# Side-chain swaps in a minibinder for a Cyanobium chaperone

The starting design is a 63-residue minibinder that lays its first two helices against a mostly helical target, a putative gram-negative pili assembly chaperone from an unclassified Cyanobium (possibly one domain of it).

Target: MNAPLFSTSESLLGSLCHEAQALRGRGIQLAQALERCCDRSLRDRLGAESRQVLSRRRELLEVAKAWQRQGRGHSLALELLVELSSRPIPVA

Starting design: SSKEMRKALEEFVKDFLKNGSSKSTAFEILLRALKVLKRGGSISEKEFKKNKSDLIDILDKLQ

Predicted complex (target, then binder):
């Protein structure tokens, strides 16, 4: 919830950064839940959601890198977006 | 708000063009960003369609 301070023109990048942070957080929660889960049905549902989270993170990272290649690589918001989108989800 | 998002899209389009990007490249990147937000639930399908329409309109008006 500690949103970075962005101008109106950077509100889109701010929203993307919040999405990236939320996706990583959910990925961590899913990894922890999968580690503890013994029920096969729940494990299958958690695994499916985990794969969705990874797919969404990859898509976000691809967008961020495409944006960065267009000369926006000096933007702190864009650098943060790339970092948040590429930082590994710890797995046991 | 919708007005704030249109302003943001316009500013980013102008910035992309000033940096030498083509209109098609600016459209592709910004549309993909909007799709990410829609998939994540940050904007609705209705908001996505509105913002896509605004983006097209912005690109049509800029020289």
């Amino acid at each position: 919830m500690n949103a970075p301070l962005f101008s109106t023109s950077e509100s889109l990048l701010g929203s993307l950064c919040h999405e990236a942070q939320a996706l990583r957080g959910r990925g961590i929660q899913l990894a922890q839940a999968l580690e503890r889960c013994c029920d096969r049905s729940l494990r299958d549902r958690l695994g499916a959601e985990s794969r969705q989270v990874l797919s969404r993170r990859r898509e976000l990272l691809e967008v961020a890198k495409a944006w960065q290649r267009q000369g926006r690589g000096h933007s702190l918001a864009l650098e943060l977006l790339v970092e948040l989108s590429s930082r590994p989800i710890p797995v046991a | 708000s919708s007005k704030e998002m249109r302003k943001a899209l316009e500013e980013f389009v102008k910035d992309f063009l000033k940096n030498g990007s083509s209109k098609s490249t600016a459209f592709e990147i910004l549309l993909r960003a909007l799709k990410v937000l829609k998939r994540g639930g940050s904007i609705s399908e209705k908001e996505f369609k509105k913002n896509k329409s605004d983006l097209i309109d912005i690109l049509d008006k800029l020289q």

The binder's Phe12, Phe16, Ile29 and Leu30 gather around the target's Trp67, while its Ala33, Val36 and Leu37 cover the target's Leu16. Salt bridges and hydrogen bonds line the edges.

All structures and binding effects here are computed predictions, not laboratory measurements. Each step is made on, and compared with, the best design so far, called the reference.

## E28K

Does E28K bind the target less or more avidly than the reference? Less avidly, the prediction says.

Neither glutamate nor lysine at this position in the binder's second helix touches the target steadily, so contacts do not explain the loss. The swap is dropped.

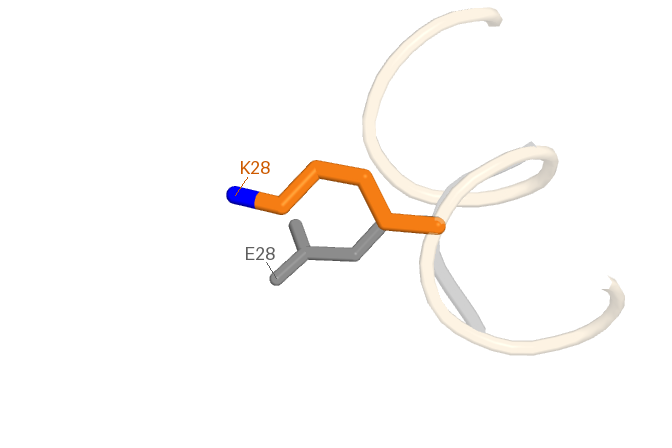
E28K, with old side chains gray, new ones orange and target residues blue, though here none is close enough to draw. Throughout, dashed lines are the polar contacts of just the one model drawn; the text follows the consensus of the predictions, so the two can differ.

## F16Y and S21R

True or false: F16Y with S21R would favor binding. False; predicted binding is far worse.

The binder's Phe16 rests against the target's Trp67 and Gln70, and its loop residue Ser21 hydrogen-bonds to that same glutamine. The variant finds no reliable placement. An added hydroxyl or a long arginine might crowd this corner, but their effects cannot be separated.

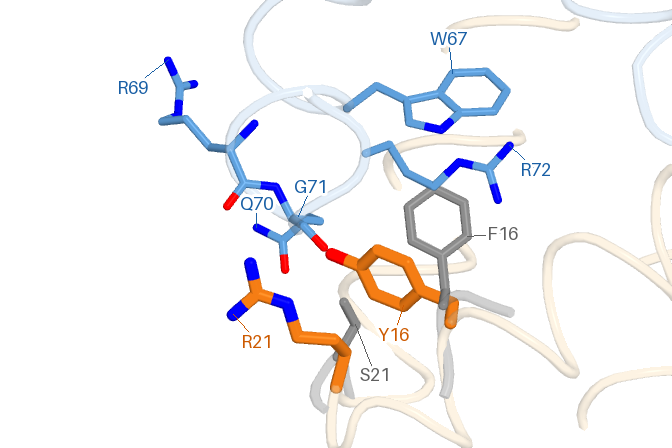
F16Y and S21R laid onto the reference pose, near target Trp67, Gln70 and Arg72.

## E11K and G40S

Is E11K with G40S worth pursuing? No, it is expected to bind worse.

In the binder's first helix, Glu11 hydrogen-bonds to the target's Ser9, including its backbone, whereas Lys11 makes no lasting contact. Binder Gly40 only grazes the target's Glu19 and Arg56, and serine there settles against Glu19. That gain may not repay the lost hydrogen bonds, though neither swap is tested alone.

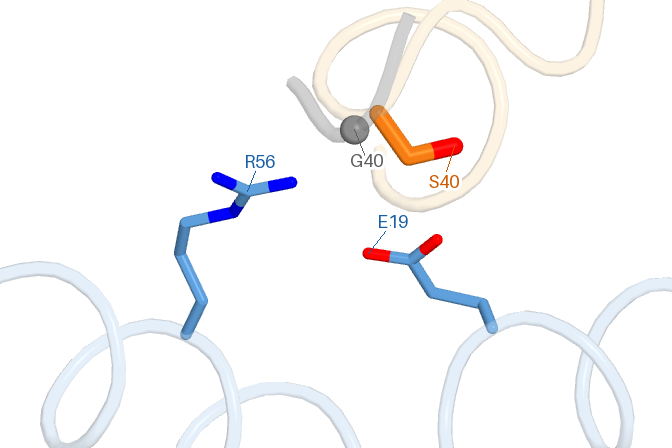
G40S beside target Glu19 and Arg56.

## A33R and G40M

Do A33R and G40M make binding less or more avid? Much less avid, as modelled.

The binder's small Ala33 fits against the target's Leu16, and Gly40 ends the same helix. With both enlarged, no convincing complex forms. A charged arginine plausibly suits a tight, greasy site poorly, but the methionine could contribute too.

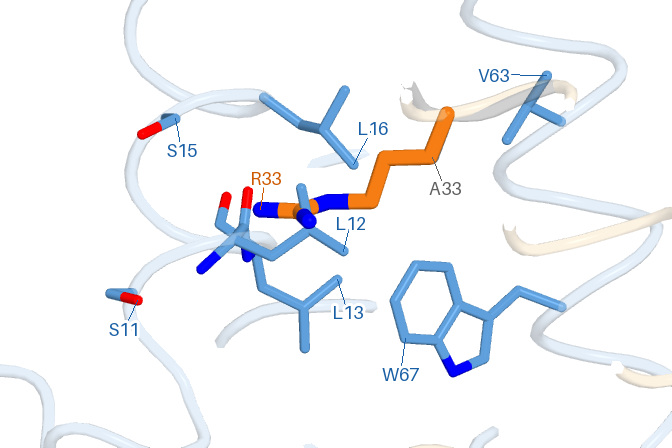
A33R laid onto the reference pose, among target Leu12, Leu16, Val63 and Trp67.

## S21G and V36A

True or false: S21G with V36A would help binding. False; the computed result is much poorer.

Glycine removes the binder's Ser21 hydrogen bond to the target's Gln70. Binder Val36 presses on the target's Leu16 and Glu59, while the shorter alanine merely brushes Glu19, Glu59 and Leu60. Farther off, the binder's Phe12 loses the target's Leu12 and Leu13, and its Phe16 loses Trp67.

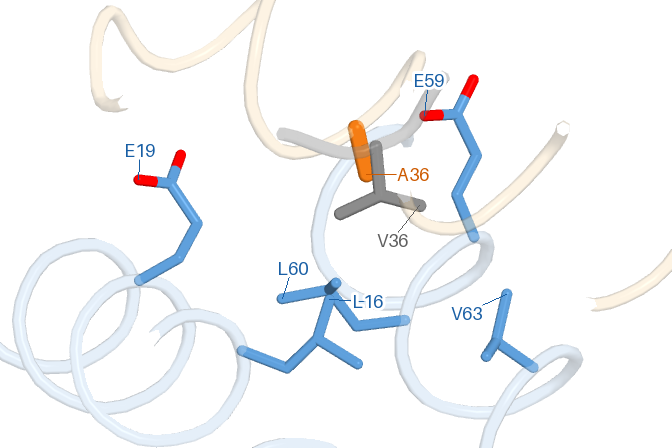
V36A near target Leu16, Glu59 and Leu60.

## F16L

Is F16L worth pursuing for binding? No, it is predicted to bind far worse.

Leucine keeps the position hydrophobic, yet the binder no longer docks convincingly. Since this swap stands alone, it suggests that the target's Trp67 and Gln70 need the reach or flat face of the phenylalanine ring.

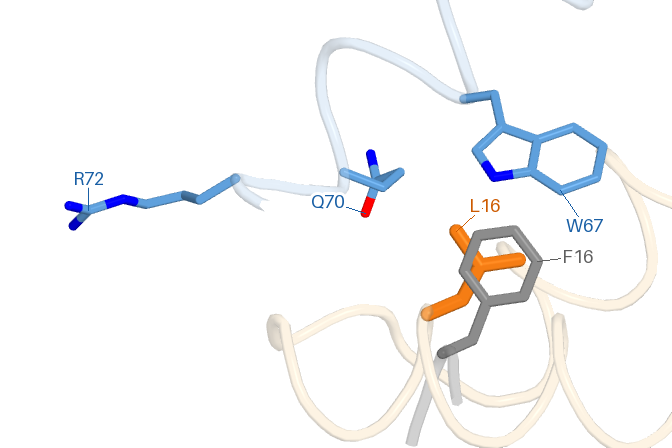
F16L beside target Trp67, Gln70 and Arg72.

## S21G

Does S21G alone bind less or more avidly? Far less avidly, by prediction.

The hydrogen bond to the target's Gln70 disappears, and both binder phenylalanines lose the same contacts as when V36A was present. New contacts from binder Ala8 and Glu11 to the target's Thr8 do not rescue it. Serine probably anchors the loop and helps seat the first helix. Because S21G suffices for a large loss, the earlier pair says little about V36A.

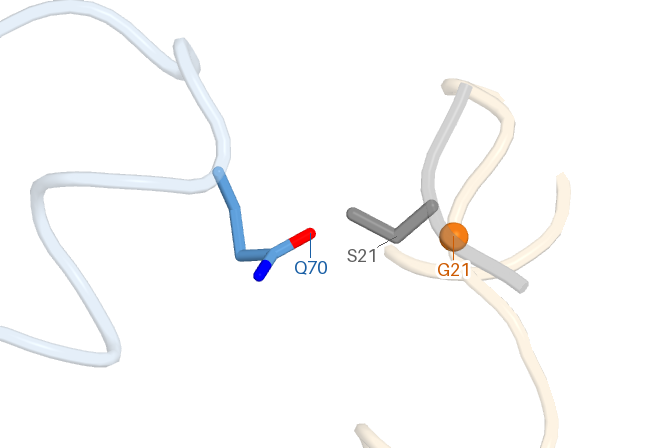
S21G beside target Gln70.

## A8S

True or false: A8S would favor binding. False; predicted binding is about the same.

The binder's Ala8 skims the target's Thr8, Ser9 and Ser11. Serine leans on Ser11 and hydrogen-bonds to the backbone of the target's Leu12, while binder Arg39 gains a hydrogen bond to the target's Gln52. These additions bring no clear benefit, and the starting design remains the reference.

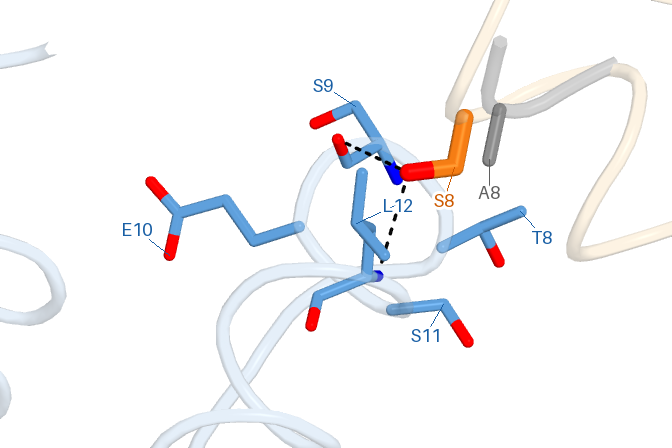
A8S beside target residues Thr8 through Leu12.

## D15Y and A33G

Is D15Y with A33G worth pursuing? No, its modelled binding is far weaker.

Tyrosine cannot reproduce the salt bridge from binder Asp15 to the target's Arg72. Glycine removes the methyl group that meets the target's Leu16, and tends to loosen helices. Either could explain why the variant has no dependable pose.

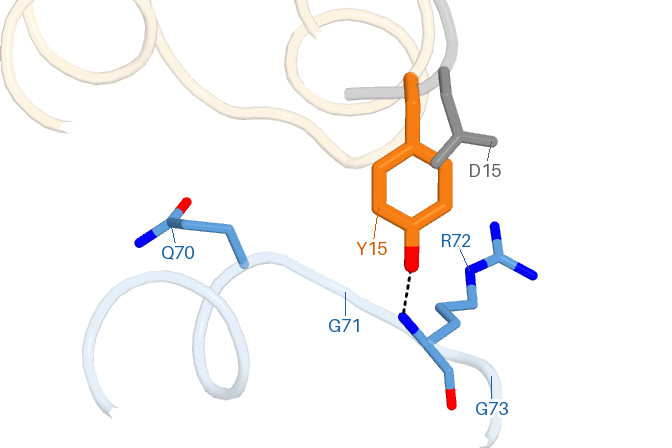
D15Y near target Gln70 and Arg72.

## S21G and R32Q

Do S21G and R32Q make binding less or more avid? Much less avid, the calculation indicates.

The binder's Arg32 pairs with the target's Glu62 and lies against Val63; glutamine is shorter and uncharged. No trustworthy complex emerges, but S21G is already damaging alone, so the cost of R32Q stays uncertain.

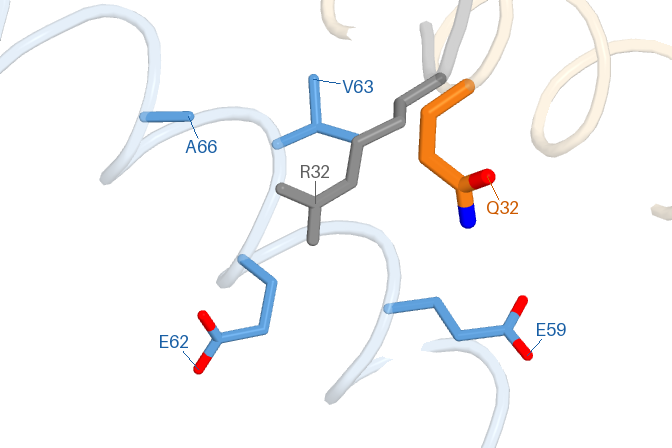
R32Q near target Glu62 and Val63.

## D15P and R39Q

True or false: D15P with R39Q would favor binding. False; it is expected to disfavor binding strongly.

Binder Arg39 forms a salt bridge with the target's Glu59 but also lies against the like-charged Arg56. Glutamine would remove both attraction and repulsion. Proline gives up the bridge from binder Asp15 to the target's Arg72 and may kink the first helix. The variant has no settled position, and neither swap can be singled out.

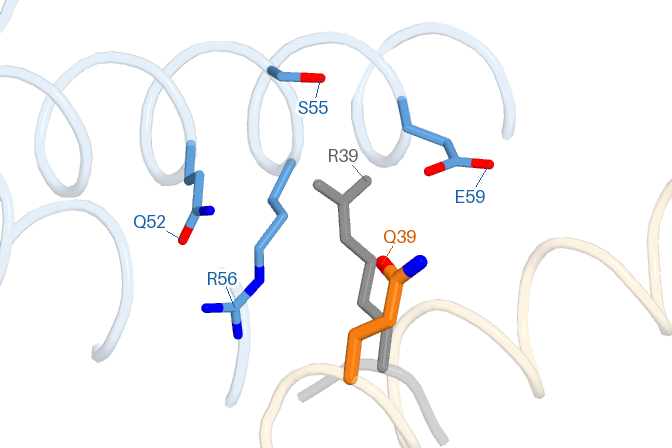
R39Q near target Arg56 and Glu59.

## E11K and K52E

Is E11K with K52E worth pursuing? Yes, it is predicted to bind better.

Binder Lys11 rests on the target's Ser9 without glutamate's hydrogen bonds. Position 52, in the binder's third helix, has no steady target contact before or after. The contacts do not explain the gain, and since E11K fared worse alongside G40S, it cannot take the credit alone. Both swaps enter the new reference.

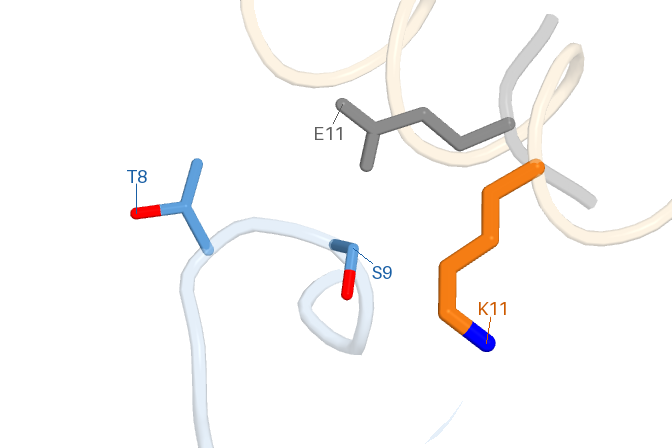
E11K beside target Thr8 and Ser9.

## E4K and E52Y

Do E4K and E52Y make binding less or more avid than in this new reference? Far less avid, as computed.

Binder Glu4 lies against the target's Thr8, which lysine scarcely reaches, and binder Tyr52 makes no steady contact. The binder's Lys11 also leaves the target's Ser9, although its Ser42 gains a hydrogen bond to the target's Glu19. A looser first helix or the loss of two negative charges may be responsible.

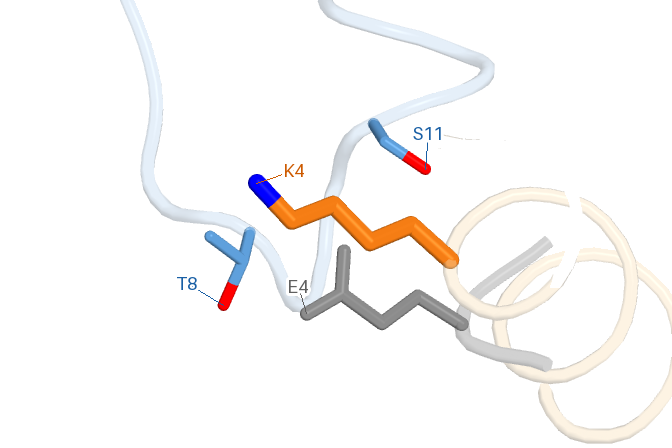
E4K near target Thr8 and Ser11.

## F16E and G40A

True or false: F16E with G40A would favor binding. False; the prediction is far worse.

Glutamate puts a charge where the binder's ring met the target's Trp67 and Gln70, while alanine adds a methyl near the target's Glu19 and Arg56. No credible binding arrangement results. The F16L outcome makes the lost ring the likelier cause, without clearing G40A.

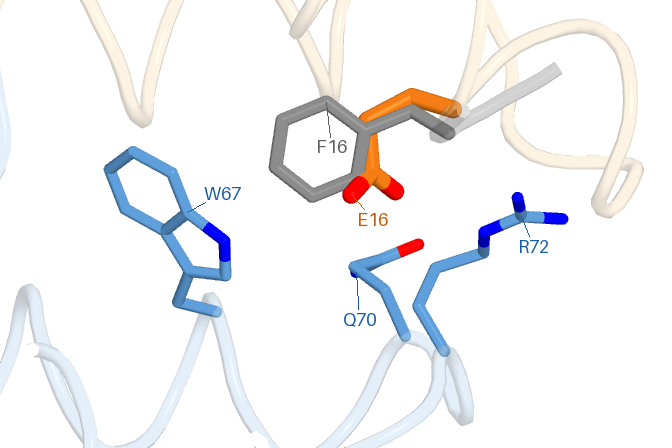
F16E beside target Trp67, Gln70 and Arg72.

## F12Q

Is F12Q worth pursuing? Not for binding, which is predicted to stay roughly unchanged.

Binder Phe12 touches the target's Ser9, Leu12, Leu13 and Trp67. Glutamine keeps only Trp67, and binder Lys11 slips off the target's Ser9. Despite its broad footprint, this ring seems more replaceable than Phe16. The reference keeps phenylalanine.

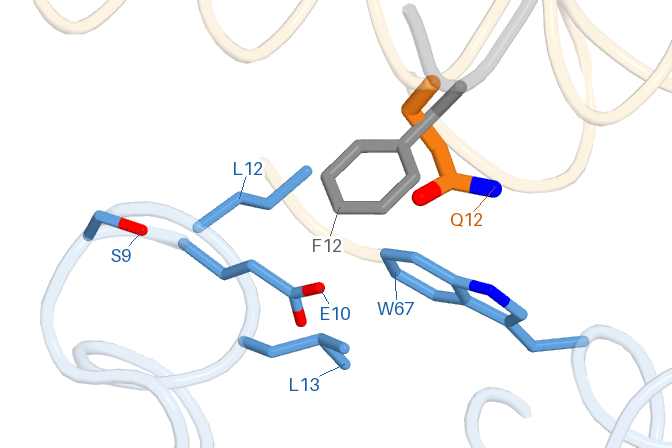
F12Q among target Ser9, Leu12, Leu13 and Trp67.

## A8S with Lys11 and Glu52 in place

Does A8S bind less or more avidly in this setting? More avidly, according to the prediction.

Binder Ala8 simply rests on the target's Ser9. Serine hydrogen-bonds to the backbone of the target's Ser9, Ser11 and Leu12, and touches Glu10. That glutamate also gains a salt bridge with binder Lys11 and a contact with binder Phe12. The earlier reference had Glu11, which could not form this bridge, perhaps explaining why A8S was neutral there. The swap is kept.

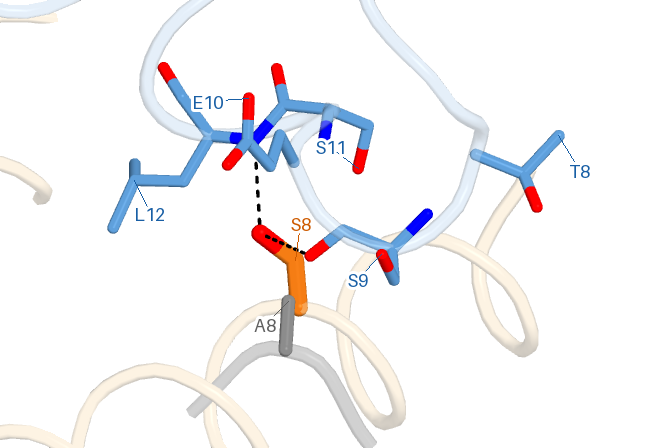
A8S beside target Ser9, Glu10, Ser11 and Leu12.

## What this target wants from a binder

The best design carries A8S, E11K and K52E, and is predicted to bind far better than the start, with a confidently modelled interface.

Final design: SSKEMRKSLEKFVKDFLKNGSSKSTAFEILLRALKVLKRGGSISEKEFKKNESDLIDILDKLQ

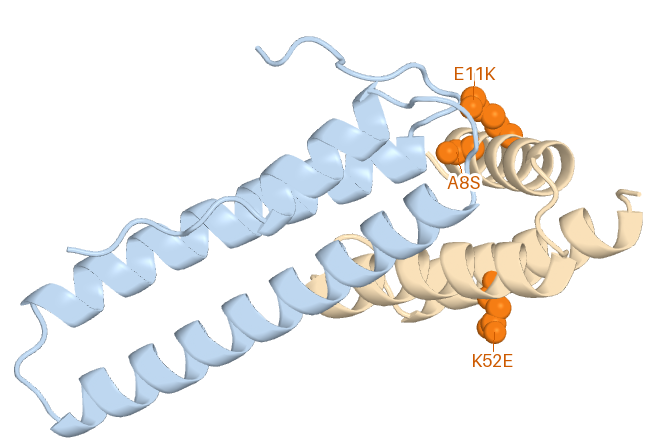
The final complex, target pale blue and binder pale orange, with side chains that differ from the start as orange spheres.

The predictions most clearly favor phenylalanine at binder position 16, against the target's Trp67 and Gln70, and serine at 21, hydrogen-bonded to Gln70. They also favor a small hydroxyl side chain at 8 to engage the target's backbone from Ser9 to Leu12, in combination with Lys11, which pairs with the target's Glu10, and Glu52, whose role is unexplained.

The modelled interface retains hydrophobic binder residues Ile29 and Leu30 on the target's Trp67, and Ala33, Val36 and Leu37 on its Leu16. Binder Arg32 and Arg39 pair with the target's Glu62 and Glu59, and binder Glu4 meets its Thr8. None of these is tested alone, so keeping them is the cautious choice. Position 12 tolerates glutamine.

The predictions disfavor leucine at 16, glycine at 21 and lysine at 28 and, with less certainty, resizing Ala33 or placing proline in the first helix.